# Shaping a minibinder for a bacterial ryanodine receptor

The target is the ryanodine receptor Ryr from Pseudomonadota, possibly a single domain of it.

Target sequence: MARATELLSDAVEAIARVNHDVWAAKRIAEGWRYGPQRDDTGKLHPDLVAYEHLNEGEKAYDRETAQVIVAELLRRGLIKPGGMA

Starting binder: MTLREAFEEIAERDPELRKAYESLPPEFQKKFLEILDLFEGDFSDEEAKAIAYFLLLNIEEYAKNYQ

The predicted pose of the binder on its target:
């Protein structure tokens, strides 16, 4: 069980990326822009960059979220550890 | 077959699943399908729908909840 998410590391990275990039695209569509500090009145957010440009701490947060998602799919029996291409 | 192939067949006949998928901006629809291509196997219709719907709902929930 613990090693299954390592075998699915490509899926974890892809989920982390799409989760972040969809969130960022929605914030930008709502009028938010990048700023080095969060400013709710000015609609500035420091994470409004593409996933590739996030610092490693923010990427780790996204990967941990994605790992929980993959682990749940495995726990439900919906995917198998050897099911990656 | 890949999970993507199973998903595409089901989405043609499942309006709720299709609506969830189409709520993604088009560029992210492609990225979602690329995630599904990472999973190979013989997925039943129920399994493919459950996986795809779970992933789509988690993308939506992340976008709503991330501060």

All structures and binding changes here are computed predictions, unconfirmed by measurement.

## The binder's tail and helix 4

Problem: Consider p.Tyr66His with p.Gln67Asn. Does the pair raise, lower, or preserve predicted binding?

Solution: It raises it, and both substitutions enter the running best. In the binder's tail, His66 stays against target Trp23 but gives up tyrosine's packing with target Tyr61 and hydrogen bonds to target Asp47 and Glu58. The tail's backbone bonds to target Trp23, Arg38 and His45 persist. These contacts don't explain the gain.

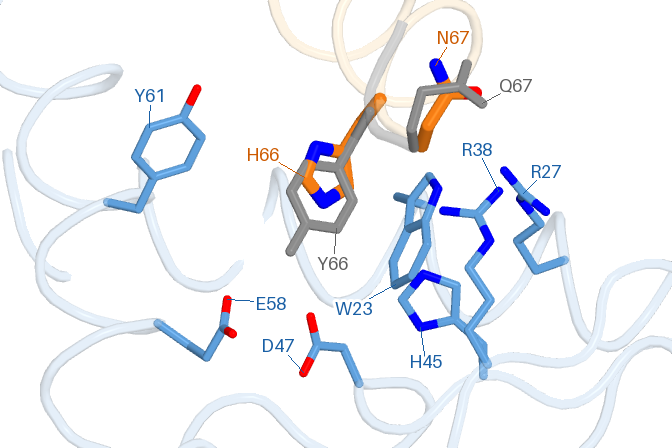
Substitutions p.Tyr66His and p.Gln67Asn near target Trp23, Arg38 and His45, with old side chains gray, new ones orange and target residues blue. Only one of the repeated predictions is pictured each time, with dashes for its possible hydrogen bonds; some don't hold up in repeat predictions, and the text doesn't count them.

Problem: Does p.Ile59Thr with p.Tyr62Phe strengthen the binder's hold?

Solution: No, predicted binding gets far weaker. In helix 4, Ile59 had covered target Val18 and Val22, while Tyr62 hydrogen-bonded to target Asp62. The pair removes nonpolar bulk and the tyrosine hydroxyl, but the variant cannot be placed reliably, so its contacts are unknown.

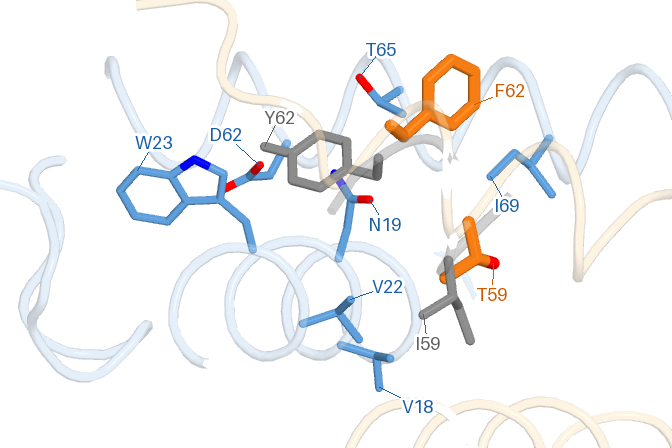
Substitutions p.Ile59Thr and p.Tyr62Phe beside target Val18, Val22 and Asp62.

Problem: Does p.Ala63Phe help or hurt?

Solution: It hurts predicted binding badly. Alanine touches only target Trp23, whereas phenylalanine also reaches target Lys26 and Arg27. At the other end of helix 4, binder Glu47 leaves target Leu78, suggesting that the bulky ring shifts how the helix sits.

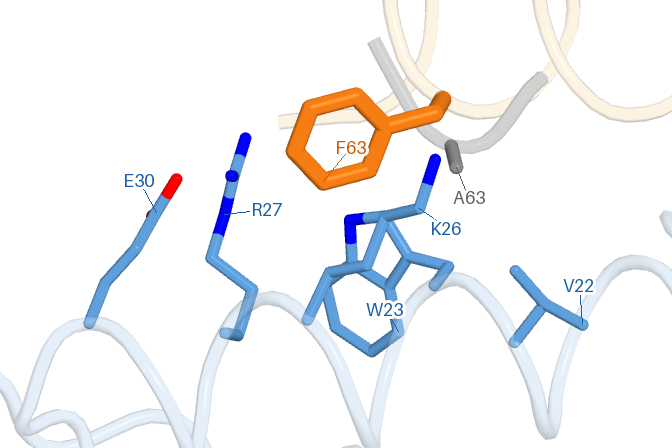
Substitution p.Ala63Phe beside target Trp23, Lys26 and Arg27.

## Around target Val18 and Val22

Problem: Consider p.Lys31Gln. Does it raise, lower, or preserve binding?

Solution: It raises predicted binding and joins the running best. Lys31, in the binder's helix 3, only grazes target Val18, while glutamine settles against it. A neutral side chain probably suits that nonpolar surface better than a charged one.

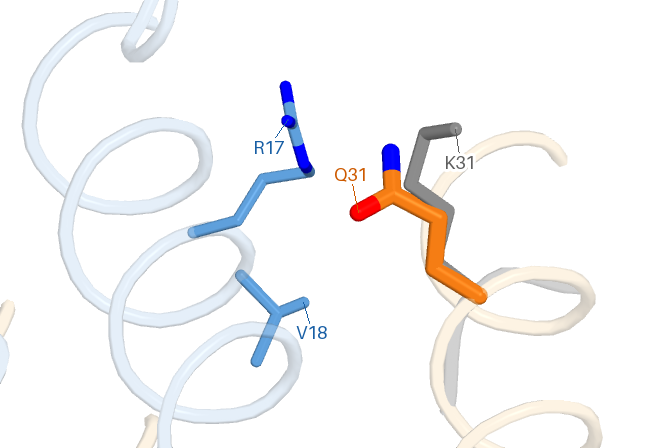
Substitution p.Lys31Gln near target Arg17 and Val18.

Problem: Does p.Ile59Thr alone strengthen the hold on the target?

Solution: No, modelled binding gets far weaker. Threonine keeps target Val22 and hydrogen-bonds to target Asn19, and binder Ala63 picks up target Lys26. However, position 59 loses target Val18, and the new contacts apparently cannot replace that hydrophobic packing.

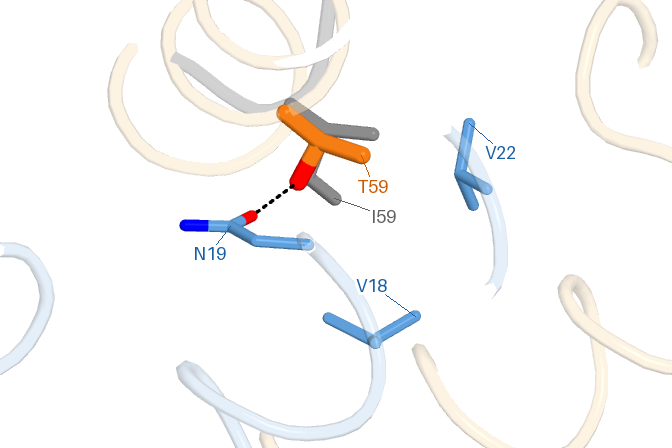
Substitution p.Ile59Thr among target Val18, Asn19 and Val22.

Problem: Does p.Phe28Trp with p.Phe39Tyr help or hurt?

Solution: It hurts greatly in the prediction. Binder Phe28 had rested on target Asp21, Val22 and Ala25, and the binder's loop residue Phe39 on target Ala11 and Ile79. No dependable bound arrangement emerges. Either enlarged ring might fit poorly, but this trial cannot separate them.

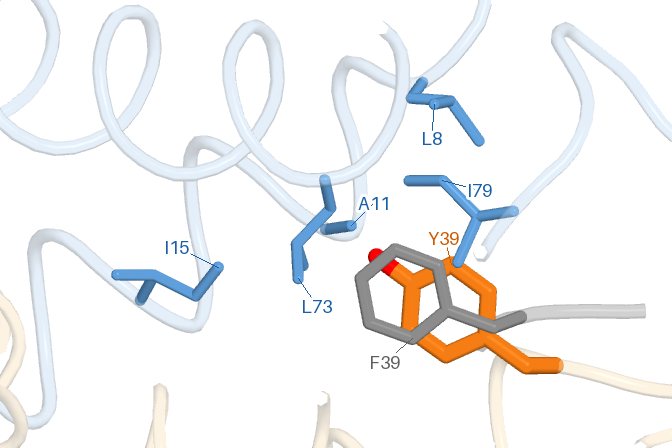
Substitution p.Phe39Tyr, overlaid on the earlier design's pose, near target Ala11, Ile15 and Ile79.

Problem: Consider p.Ile59Phe with p.Tyr62Phe. Is binding raised, lowered, or preserved?

Solution: Predicted binding is lowered sharply. Phe59 keeps target Val18 and reaches Ile15 and Asn19, but leaves Val22. Phe62, lacking a hydroxyl, loses the bond to target Asp62, along with contact with target Trp23. Binder Leu38 and Ala63 also release target Asp10 and Trp23, respectively, suggesting a wider disturbance.

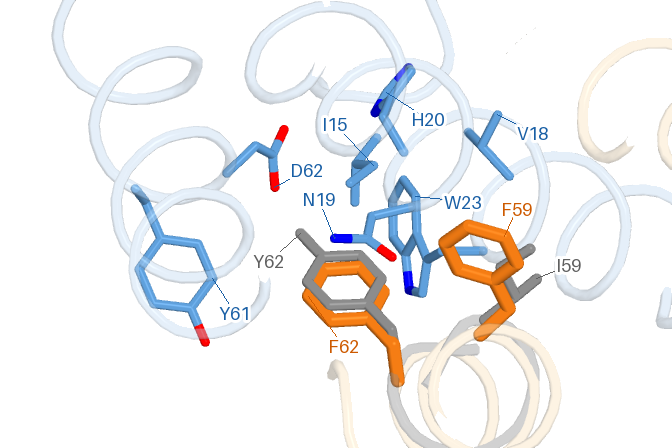
Substitutions p.Ile59Phe and p.Tyr62Phe near target Ile15, Val18, Trp23 and Asp62.

Problem: Does p.Phe28His with p.Ile59Thr tighten the binder's grip?

Solution: No, computed binding is much weaker. His28 keeps target Asp21 and Val22 but loses Ala25, and Thr59 again misses target Val18, although binder Gln31 gains a hydrogen bond to target Asp21. Since p.Ile59Thr is very costly alone, the histidine's share is unclear.

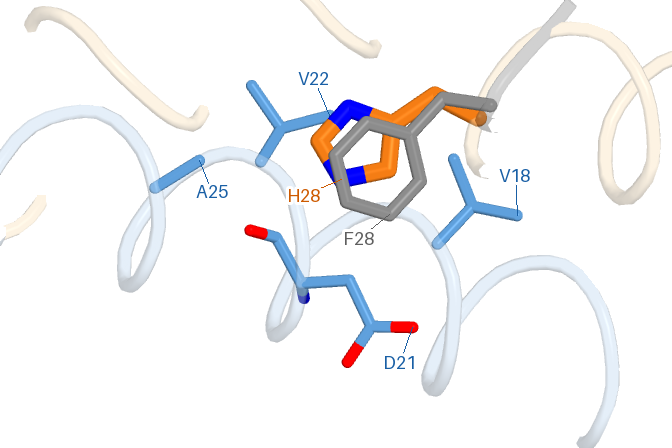
Substitution p.Phe28His beside target Asp21, Val22 and Ala25.

## Along helices 3 and 4 and their loops

Problem: Does p.Ile51Leu with p.Ala63Phe help or hurt?

Solution: It hurts predicted binding severely. Binder Ile51 had nestled against target Leu73 and Leu78, and Ala63 against target Trp23, but the variant's placement is uncertain. The phenylalanine could account for the drop by itself, so we learn little about leucine.

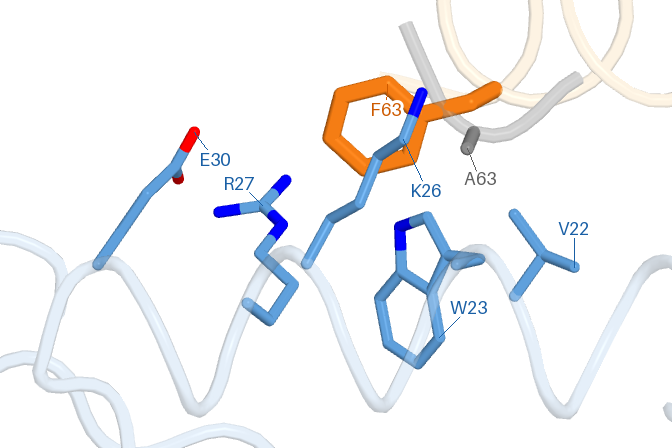
Substitution p.Ala63Phe with target Val22, Trp23, Lys26 and Arg27.

Problem: Consider p.Ile35Ala with p.His66Leu. Does binding rise, fall, or hold?

Solution: It is predicted to fall steeply. In the running best, Ile35 covers target Ala14, Ile15 and Val18, and His66 lies against target Trp23 and Tyr61. Alanine may leave a hydrophobic gap, and leucine may replace the ring poorly, but there is no trustworthy complex to test either idea.

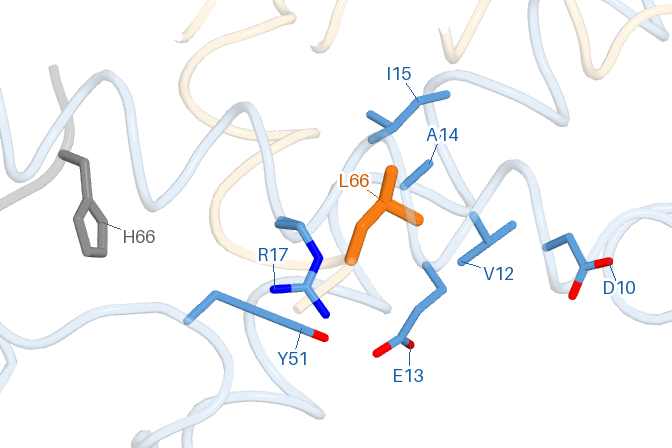
Substitution p.His66Leu, overlaid on the earlier design's pose, with target Glu13, Ala14, Arg17 and Tyr51.

Problem: Does p.Glu40Leu with p.Ile59Gln strengthen binding?

Solution: No, expected binding gets weaker. The binder's Glu40 only brushes target Gly83, and leucine finds no lasting partner. Gln59 keeps target Val22 but trades Val18 for Asn19, while binder Glu47 loses target Leu78. The resemblance to threonine points toward position 59, though neither substitution is isolated.

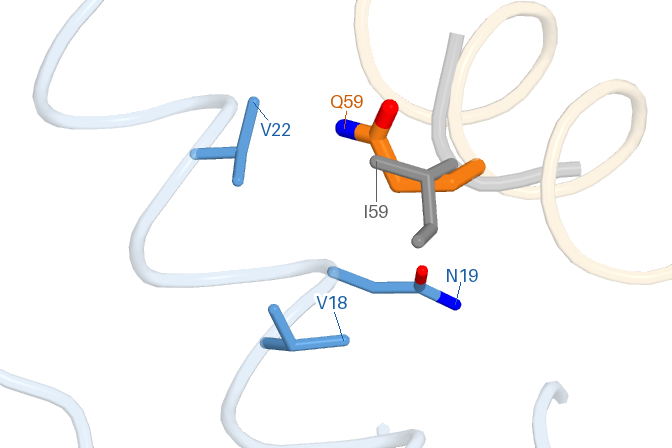
Substitution p.Ile59Gln among target Val18, Asn19 and Val22.

Problem: Does p.Leu38His with p.Leu56Ile help or hurt?

Solution: It hurts modelled binding. His38 touches target Asp10 and Ala11 just as leucine does, and binder position 56 has no consistent contact with the target before or after. The contacts leave this loss unexplained.

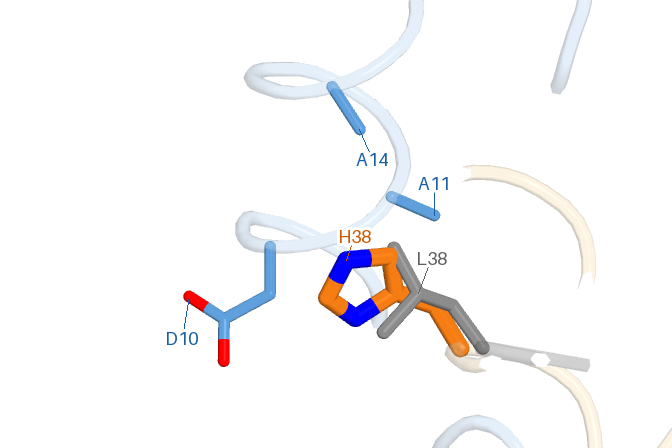
Substitution p.Leu38His beside target Asp10, Ala11 and Ala14.

Problem: Consider p.Ile51Arg. Does it raise, lower, or preserve binding?

Solution: It lowers predicted binding drastically. Isoleucine had fitted against target Leu73 and Leu78, and with arginine the binder finds no convincing seat. A long, charged side chain is probably expensive to bury against two leucines.

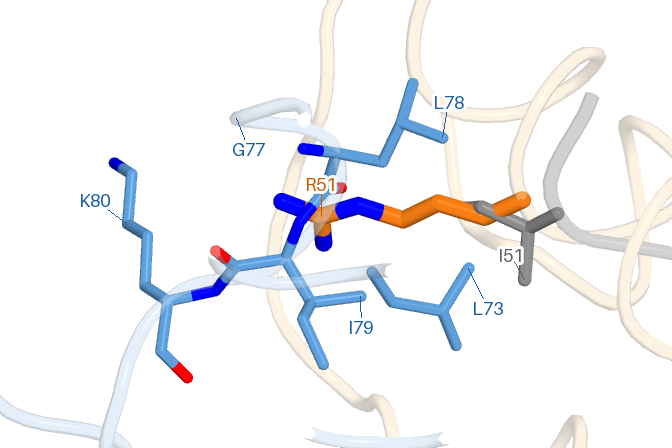
Substitution p.Ile51Arg, overlaid on the earlier design's pose, near target Leu73, Leu78 and Ile79.

Problem: Does p.Asn58His with p.Asn67Gln strengthen the binder's hold?

Solution: No, predicted binding stays roughly where it was, and neither substitution is kept. His58 takes over asparagine's contact with target Ile69. Gln67 retains the backbone bonds to target Arg38 and His45, which plausibly depend little on side-chain length.

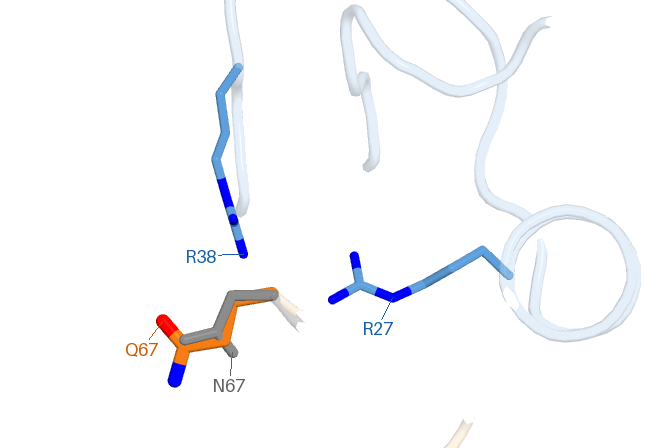
Substitution p.Asn67Gln near target Arg27 and Arg38.

Problem: Does p.Leu38Ile with p.Glu40Ser help or hurt?

Solution: Neither, in the prediction, so the running best stands. Ile38 preserves leucine's contacts with target Asp10 and Ala11. Ser40 hydrogen-bonds to the backbone of target Gly83 and Met84 and leans on the latter. That end of the target may be too flexible for extra contacts to pay off.

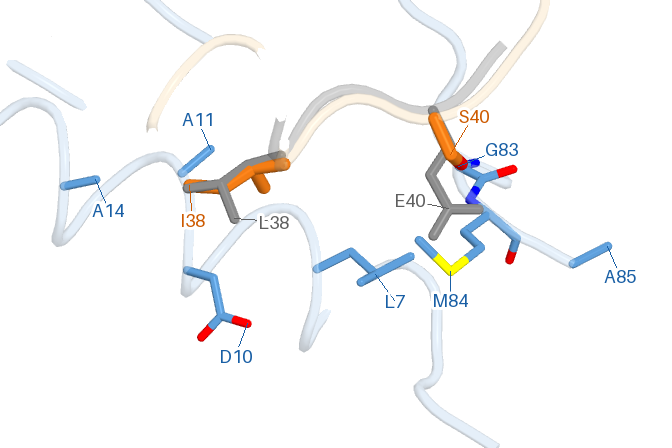
Substitutions p.Leu38Ile and p.Glu40Ser near target Asp10, Ala11, Gly83 and Met84.

## Around target Trp23

Problem: Consider p.Phe28Arg with p.Asn67Leu. Is binding raised, lowered, or preserved?

Solution: Computed binding is greatly lowered. Binder Phe28 had covered target Asp21, Val22 and Ala25, while Asn67 held target Arg38 and His45 through its backbone. Losing the ring is a plausible cause, but the substitutions come together and the new complex is too uncertain to read.

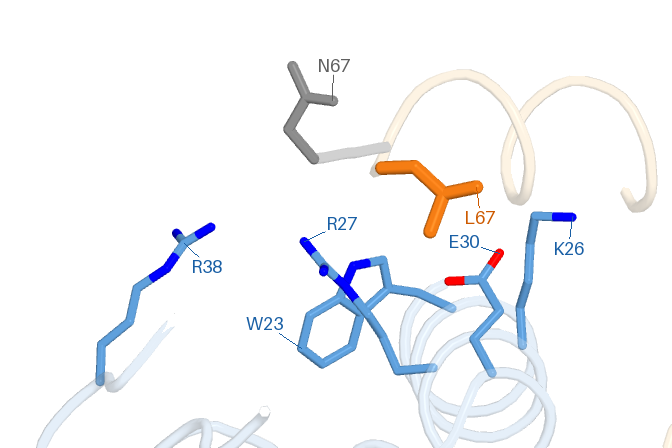
Substitution p.Asn67Leu near target Trp23, Arg27 and Arg38.

Problem: Does p.Tyr62Leu strengthen the hold on the target?

Solution: No, predicted binding gets far weaker. Leucine keeps target Asn19 and Thr65 but loses Trp23, Tyr61 and the hydrogen bond to Asp62. Binder Leu55 also parts from target Ile15. Tyrosine seems to suit this site by offering both a ring to aromatic neighbors and a hydroxyl to a carboxylate.

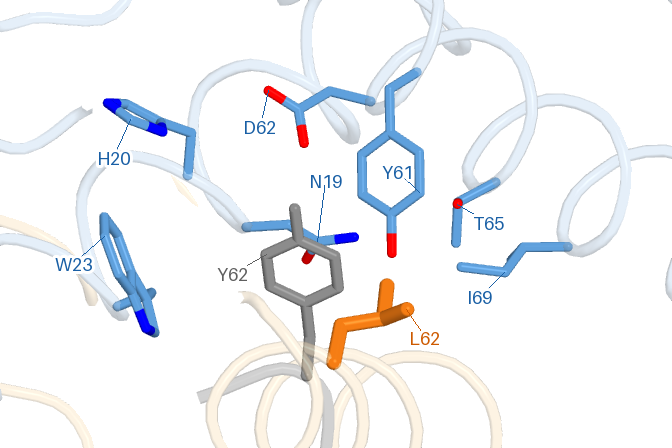
Substitution p.Tyr62Leu among target Trp23, Tyr61, Asp62 and Thr65.

## The whole interface

The overall best carries p.Lys31Gln, p.Tyr66His and p.Gln67Asn, and is predicted to bind far better than the starting design.

Final binder: MTLREAFEEIAERDPELRKAYESLPPEFQKQFLEILDLFEGDFSDEEAKAIAYFLLLNIEEYAKNHN

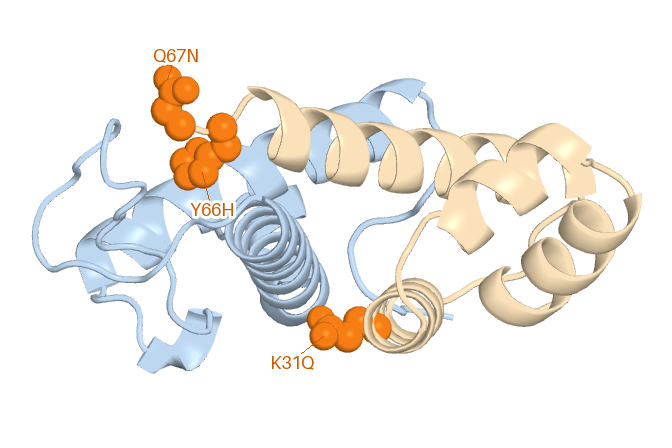
The final complex, with the target pale blue, the binder pale orange and the side chains that differ from the start as orange spheres.

The predictions favor a binder that covers the target's hydrophobic helical surface closely. The clearest cases are binder Ile59, spanning target Val18 and Val22, and Ile51, against target Leu73 and Leu78. They also favor tyrosine at binder position 62, a small residue at 63 and neutral glutamine over lysine at 31.

Binder Phe28, Ile35 and Phe39 extend the nonpolar face, though they change only in paired trials, and Phe54 and Leu55 add packing that goes untested. In the tail, His66 with Asn67 is favored over the starting pair, with the backbone bonding to target Trp23, Arg38 and His45.

On the binder, the predictions argue against arginine at 51, polar side chains at 59, losing the tyrosine at 62 and a bulky ring at 63, even when the substitution brings new contacts.